Side-chain swaps in a minibinder against a YfiR family protein

The site on this YfiR family protein from Sphaerotilaceae mixes greasy side chains with arginines and exposed backbone. A binder has to cover the hydrophobic surface while leaving the charged and polar groups access to water or to a partner. The candidate is a helical minibinder of 75 residues.

Target sequence: MGLSAPRLTPRRPPRGWALLCAQLLAMAAASAQPLPPEELKAQIVFRSLLFVEWPGTALPQGQALQLCLADEGPLATALEGLAGRRVNGHALELRRVRGEQLGGCHVALVGAGFDAPRAAVADKPVLLVTEAPAMLSLGAMLSLQIEDGRVVFDIGLESARRAGLEISTKLLRLARYVRKA

Starting binder: MEEFKEELRRRAKKVLEEIREEFGEEAEEIFKKRVEEIIDNYPEEREEFLEAAEGMSPAGKYNLLLAFALEVLAQ

Structure prediction before any mutation:
């Protein structure tokens, strides 16, 4: 009964949608202002996951989304704070791993010197996220930087496509740079 | 309704102008089309953003606008 009725009275429910969206926005905004830059990056990474689609065989309904931390530092720590949050119905699980053990990951935070073949994830549906700018040309799919106080991100679109990941054009339009080749 | 939307457009243009002045036209262009889409479909969320952005630095406004766009566009 309650799940369908609110859609029939848009004047009151639009205020409810506004409050829901505002709560999500206010959490991100409040986090951005008082938080260290790495907490802000973590929030952007988390929100970006909503625009990525894995093959169904890699992320079946009911399975947790595995975010693997193959790099250390403040962003990895900030990402651990997101454990248990949900991405498109999947619970987010965080796991610190060595670079050679990225099998089973859906997302991997990787640093400079990362080698996808050595980690057994070349062309696997693992979203490679990095803070190292050089990694974009070496297979990273989401690269985050701080530029004059701004969080900016670049997308390795061809790398994502080769891995079988689909990235919404909505996310591409917010990127500073999209590497198409 | 139109008067409300025009006020939001004017306030949002000031935020976009601050971003352009500090970070250049390319930074502004990322959000320009998004701002109009959001005002047309989510005017109340835009108002809440503009209130939260008040007093922030241009970088803070950029970061807030990015977070806002990601949340709204994910729906």

Every structure and binding verdict here comes from computation, and none from experiment.

At the start, binder helix 4 supplies most of the interface. Its L66 and L70 lie in a patch formed by target I44, F51, F153 and L174, its N63 hydrogen-bonds to the backbone of target G149 and V151, and its E71 pairs with target R47. Each trial modifies the best design so far, called the reference, and swaps carry forward only when they improve on it.

Trial 1 makes the swaps E44F and Y62F, and the predicted hold on the target is far looser. In the reference, binder loop residue E44 forms a salt bridge with target R15, and Y62 on helix 4 rests against target R150 and V152. The swaps remove a charge and a hydroxyl, but the variant cannot be placed reliably, so neither loss can be singled out.

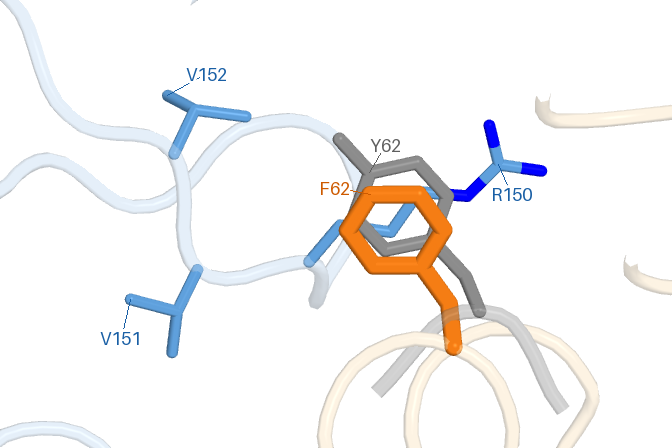
Y62F beside target R150, V151 and V152, with the old side chain gray, the new one orange and target residues blue. In every panel, a dashed line is a polar contact in that particular model; the text counts only contacts that most of the models share.

In trial 2, with E44F, Y62F and A69L, the binder is predicted to hold the target much less firmly. A69 on helix 4 sits against target L174. Leucine offers more hydrophobic surface there, yet it fails to rescue the other two swaps, and the pose is again uncertain.

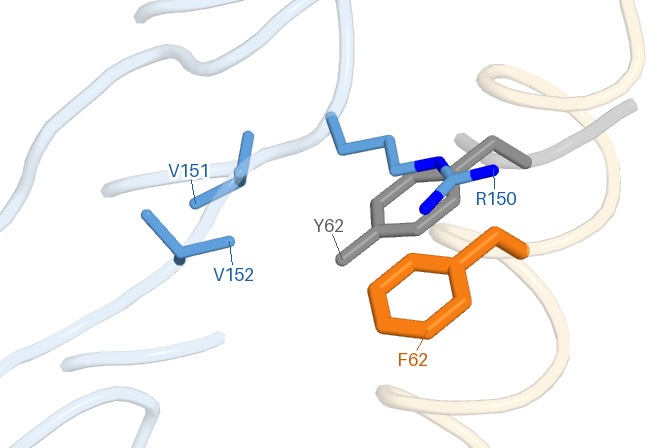
Y62F with target R150, V151 and V152.

Trial 3's variant, with F23A, A59Q and L70I, may well bind far less tightly than the reference, by prediction. F23 on binder helix 1 ordinarily meets target D148 and R150, A59 meets target G149, and L70 nestles among target I44, R47, F51 and L174. No dependable pose emerges. Ring loss, crowding near the glycine or altered branching could each contribute.

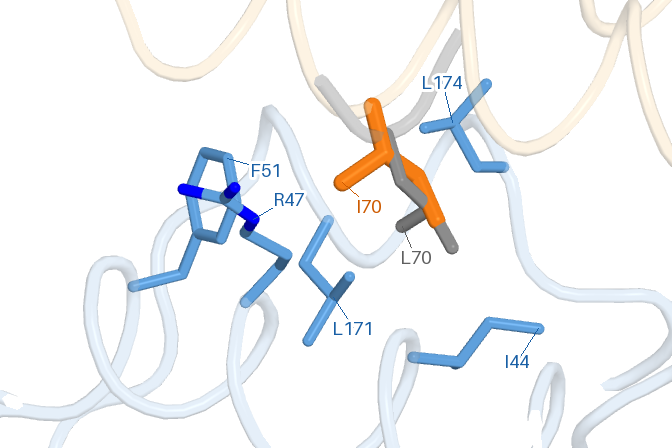
L70I among target I44, R47, F51, L171 and L174.

Trial 4 is E26K with E44D, and the computed call is no real difference. K26 on helix 2 grazes target R176, while the shorter D44 gives up the bridge to target R15. As the pose shifts, binder L64 gains target L24, and target L174 trades binder F31 for L73. The bridge may be dispensable, or the new packing may offset it. The starting design remains the reference.

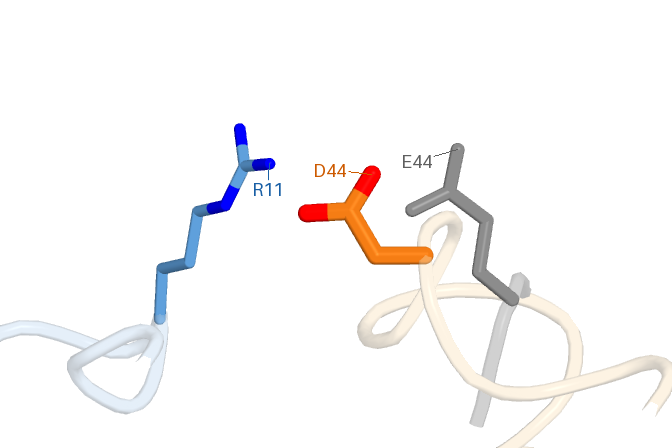
E44D near target R11, with the old binder laid onto the new pose.

In the presence of F23L, Y62A and A74V, trial 5, modelled binding appears greatly diminished. Both binder rings that lie against target R150 are removed, and A74, just past helix 4, grows bulkier beside target L50 and F51. Lost packing and crowding are plausible causes, though there is no trustworthy structure to check.

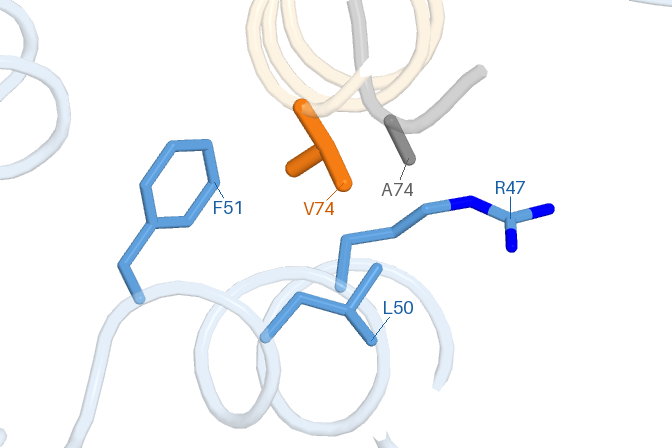
A74V beside target R47, L50 and F51.

When trial 6 puts E6R, A67V and E71D into the binder, predicted affinity rises. On helix 4, A67 only skims target L25 and I44, whereas V67 packs against target R47. D71 keeps the salt bridge to that arginine and adds target W17. Position 6 on helix 1 stays out of contact. The pose shifts, bringing binder A52 onto target L25 and binder L73 onto target L174. A closer fit around the arginine may explain the gain, although no swap is isolated. All three enter the reference.

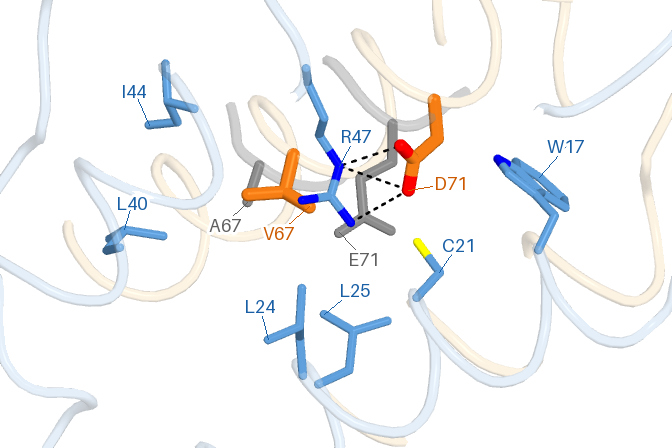
E71D and A67V with target residues including W17, I44 and R47.

Trial 7 introduces F23Y and Q75N, and the expected hold is much looser. Binder Y23 keeps target R150 but loses D148, and the shortened terminal residue no longer brushes target P13, W17 and K170. In the shifted pose, binder D71 also leaves target W17. These modest changes do not fully explain so large a drop.

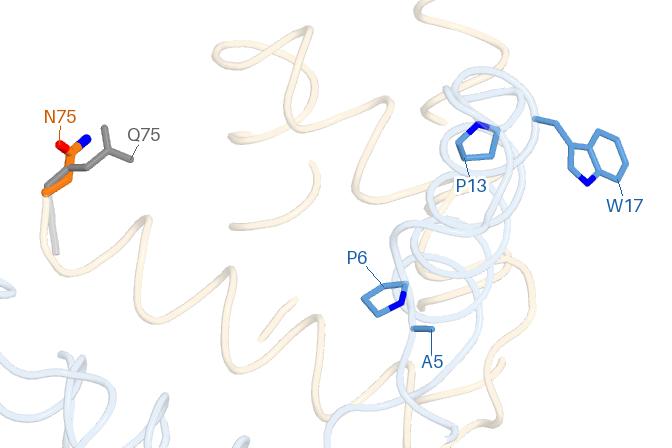
Q75N with target A5, P6, P13 and W17.

With F49P and L66I in trial 8, the modelled binder grips far less firmly. Binder F49 has no steady target contact, but proline could disrupt helix 3. L66 fits against target I44, F153 and L174, where isoleucine's branch near the backbone may sit poorly. Without a reliable pose, both ideas remain conjecture.

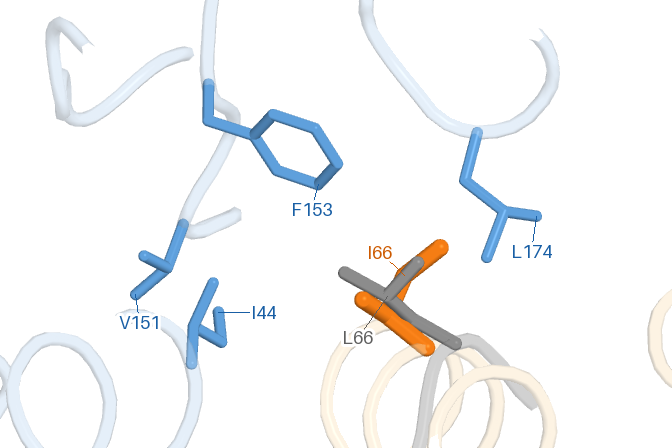
L66I among target I44, V151, F153 and L174.

Trial 9's variant, E44Y with D71W, is expected to bind much less tightly than the reference. Binder E44 by now only grazes target R12, whereas D71 touches target W17 and pairs with target R47. Tryptophan adds bulk and cannot form that salt bridge, a possible cause, but the new arrangement is unresolved.

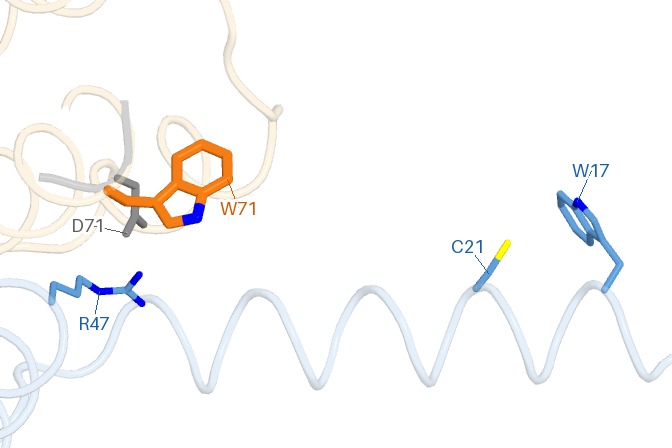
D71W beside target W17, C21 and R47.

Trial 10 is I38A with E44G, and the computed call is worse. Position 38 on helix 2 has no steady target contact before or after. G44 loses the light touch on target R12, and binder D71 slips off target W17. A smaller helix residue and a more flexible loop might weaken the binder's own fold.

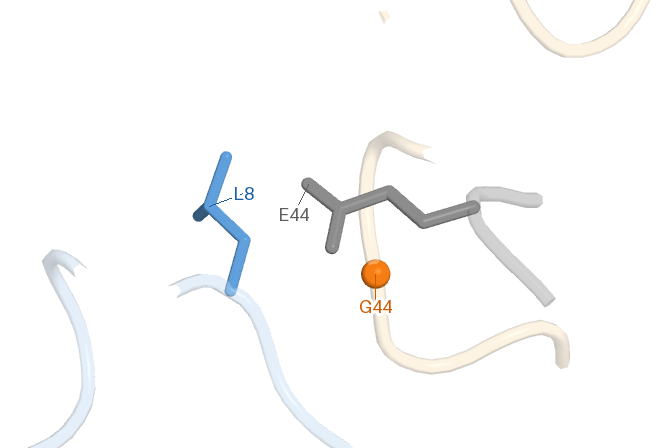
E44G near target L8, with the old binder laid onto the new pose.

With F23Q and A52W present in trial 11, predicted binding appears sharply reduced. Q23 merely brushes the target D148 and R150 that phenylalanine packs against, and position 52 on helix 3 moves from target L25 to C21. Binder I30, N63 and D71 lose their packing on target L174, R150 and W17, respectively, suggesting that the shifted pose costs more than tryptophan's new contact returns.

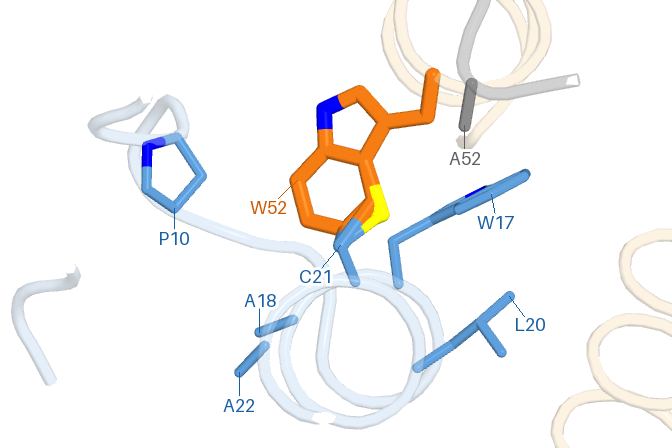
A52W near target W17, L20 and C21, with the old binder laid onto the new pose.

When trial 12 puts L64M and L66F into helix 4, computed affinity falls steeply. M64 loses a faint contact with target L24, while F66 still meets target I44, F153 and L174. The pose moves, however, and binder D71 parts from target W17. The larger ring may reach the same neighbours while fitting them less well.

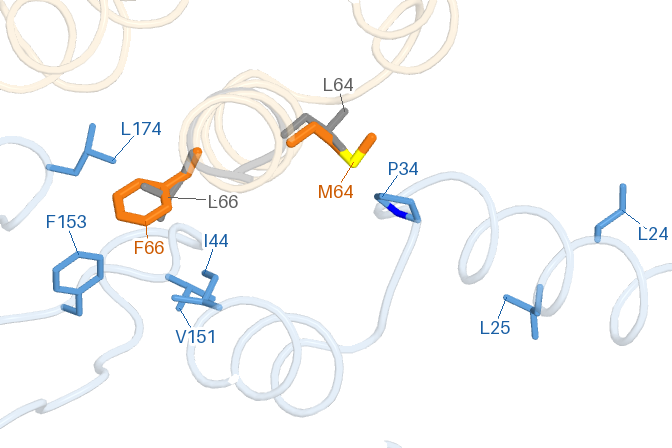
L66F and L64M with target residues including L24, I44, F153 and L174.

Trial 13 makes L70W and D71Y, and the predicted hold is far looser. Binder L70 occupies the patch around target I44 and F51, and D71 supplies the countercharge to target R47. Large aromatics remove that charge and may overfill the space, though no pose is firm enough to show it.

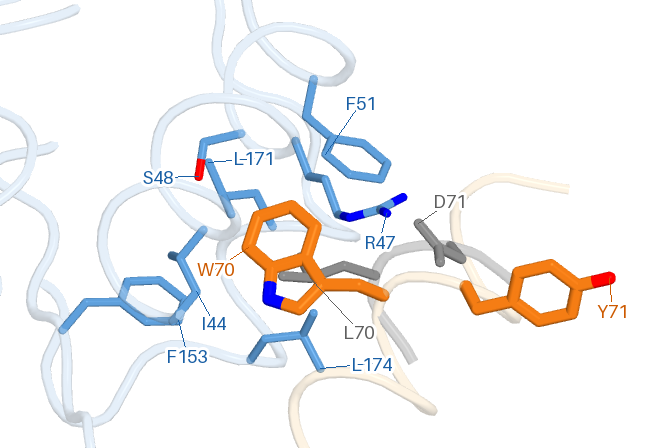
L70W and D71Y with target residues including I44, R47 and F51.

With F23S and L73K in trial 14, the binder is expected to hold much less firmly. Serine removes the ring beside target D148 and R150, and lysine puts a positive charge where helix 4 meets target F51, K170 and L174. Repulsion and lost hydrophobic cover are reasonable guesses, as the variant's placement is uncertain.

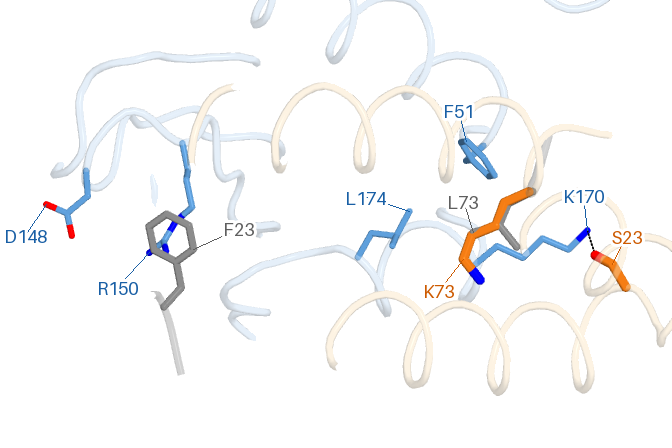
L73K and F23S with target F51, D148, R150, K170 and L174.

Trial 15's variant, K33E with R34S, is predicted to bind more tightly than the reference. On helix 2, K33 has no steady partner, but E33 forms a salt bridge with target R173. R34 only skims target L174, and S34 lightly touches both R173 and L174. Binder L73 loses target K170 and L174, so the benefit probably lies in making this helix less positive beside an arginine. Both swaps are kept.

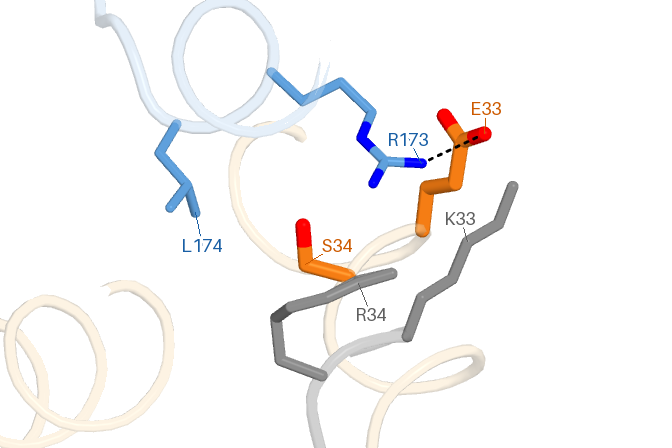
R34S and K33E beside target R173 and L174.

Trial 16 is V67L with F68A, and the computed call is better. On helix 4, L67 retains target R47 and extends to L40 and Q43, while A68 still meets target W17 despite losing its ring. The pose shifts, and binder E45, E48 and A52 gain target P13, L25 and L24, respectively. Binder F23 loses target D148, and binder F31 loses target L174. Longer reach beside reduced bulk may seat the helix better. The pair joins the reference.

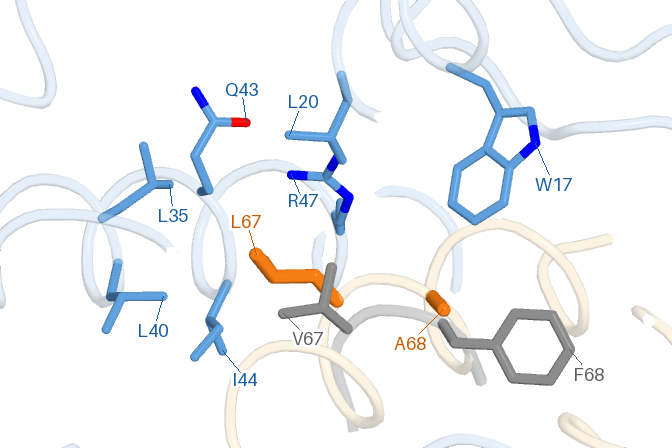
V67L and F68A with target residues including W17, L40, Q43 and R47.

In the presence of F31L and Y62F, trial 17, modelled binding appears diminished. Position 31 on helix 2 has no steady target contact either way, and F62 keeps target R150 but loses V152. Binder E45 also loses target P13 and W17, and binder L67 loses target L40. Gains elsewhere, including a salt bridge from binder E37 to target R173, apparently do not compensate.

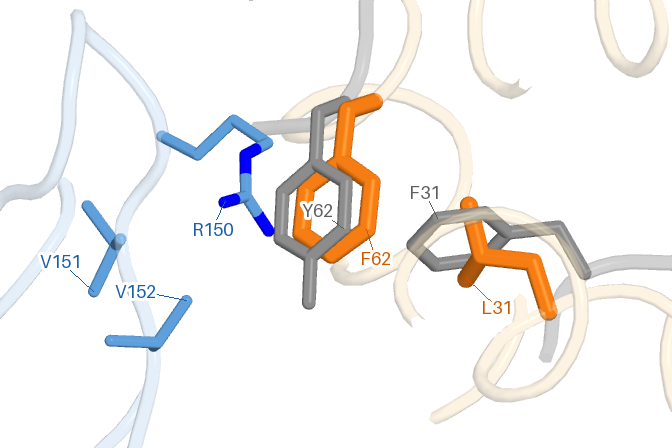
Y62F and F31L with target R150, V151 and V152.

The best design is that of trial 16, carrying E6R, K33E, R34S, A67L, F68A and E71D relative to the start. It is predicted to bind far better than the starting binder, and its interface is modelled with confidence.

Final binder: MEEFKRELRRRAKKVLEEIREEFGEEAEEIFKESVEEIIDNYPEEREEFLEAAEGMSPAGKYNLLLLAALDVLAQ

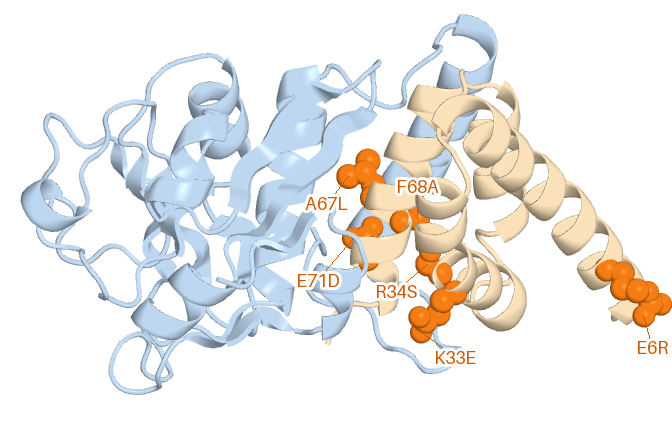
The final complex, with the target pale blue, the binder pale orange and side chains that differ from the start as orange spheres.

The predictions favor an interface carried by medium-sized aliphatic side chains on binder helix 4: L66 and L70 in the patch of target I44, F51, F153 and L174, L67 reaching target L40 and Q43, and L73 against target F51. Alanines at binder 68, 69 and 74 fill in around them. Binder F23 and Y62 lay their rings against target R150, and binder N63 hydrogen-bonds to the target backbone. Acids are favored at binder 71 and 33, opposite target R47 and R173, with a small neutral residue at binder 34.

The predictions disfavor variants with aromatics at binder 66, 70 or 71, isoleucine at 66 or 70, lysine at 73, proline or added bulk in helix 3, or replacements for F23 and Y62. Since every trial combines swaps, these preferences are firmer for the combinations than for any one position.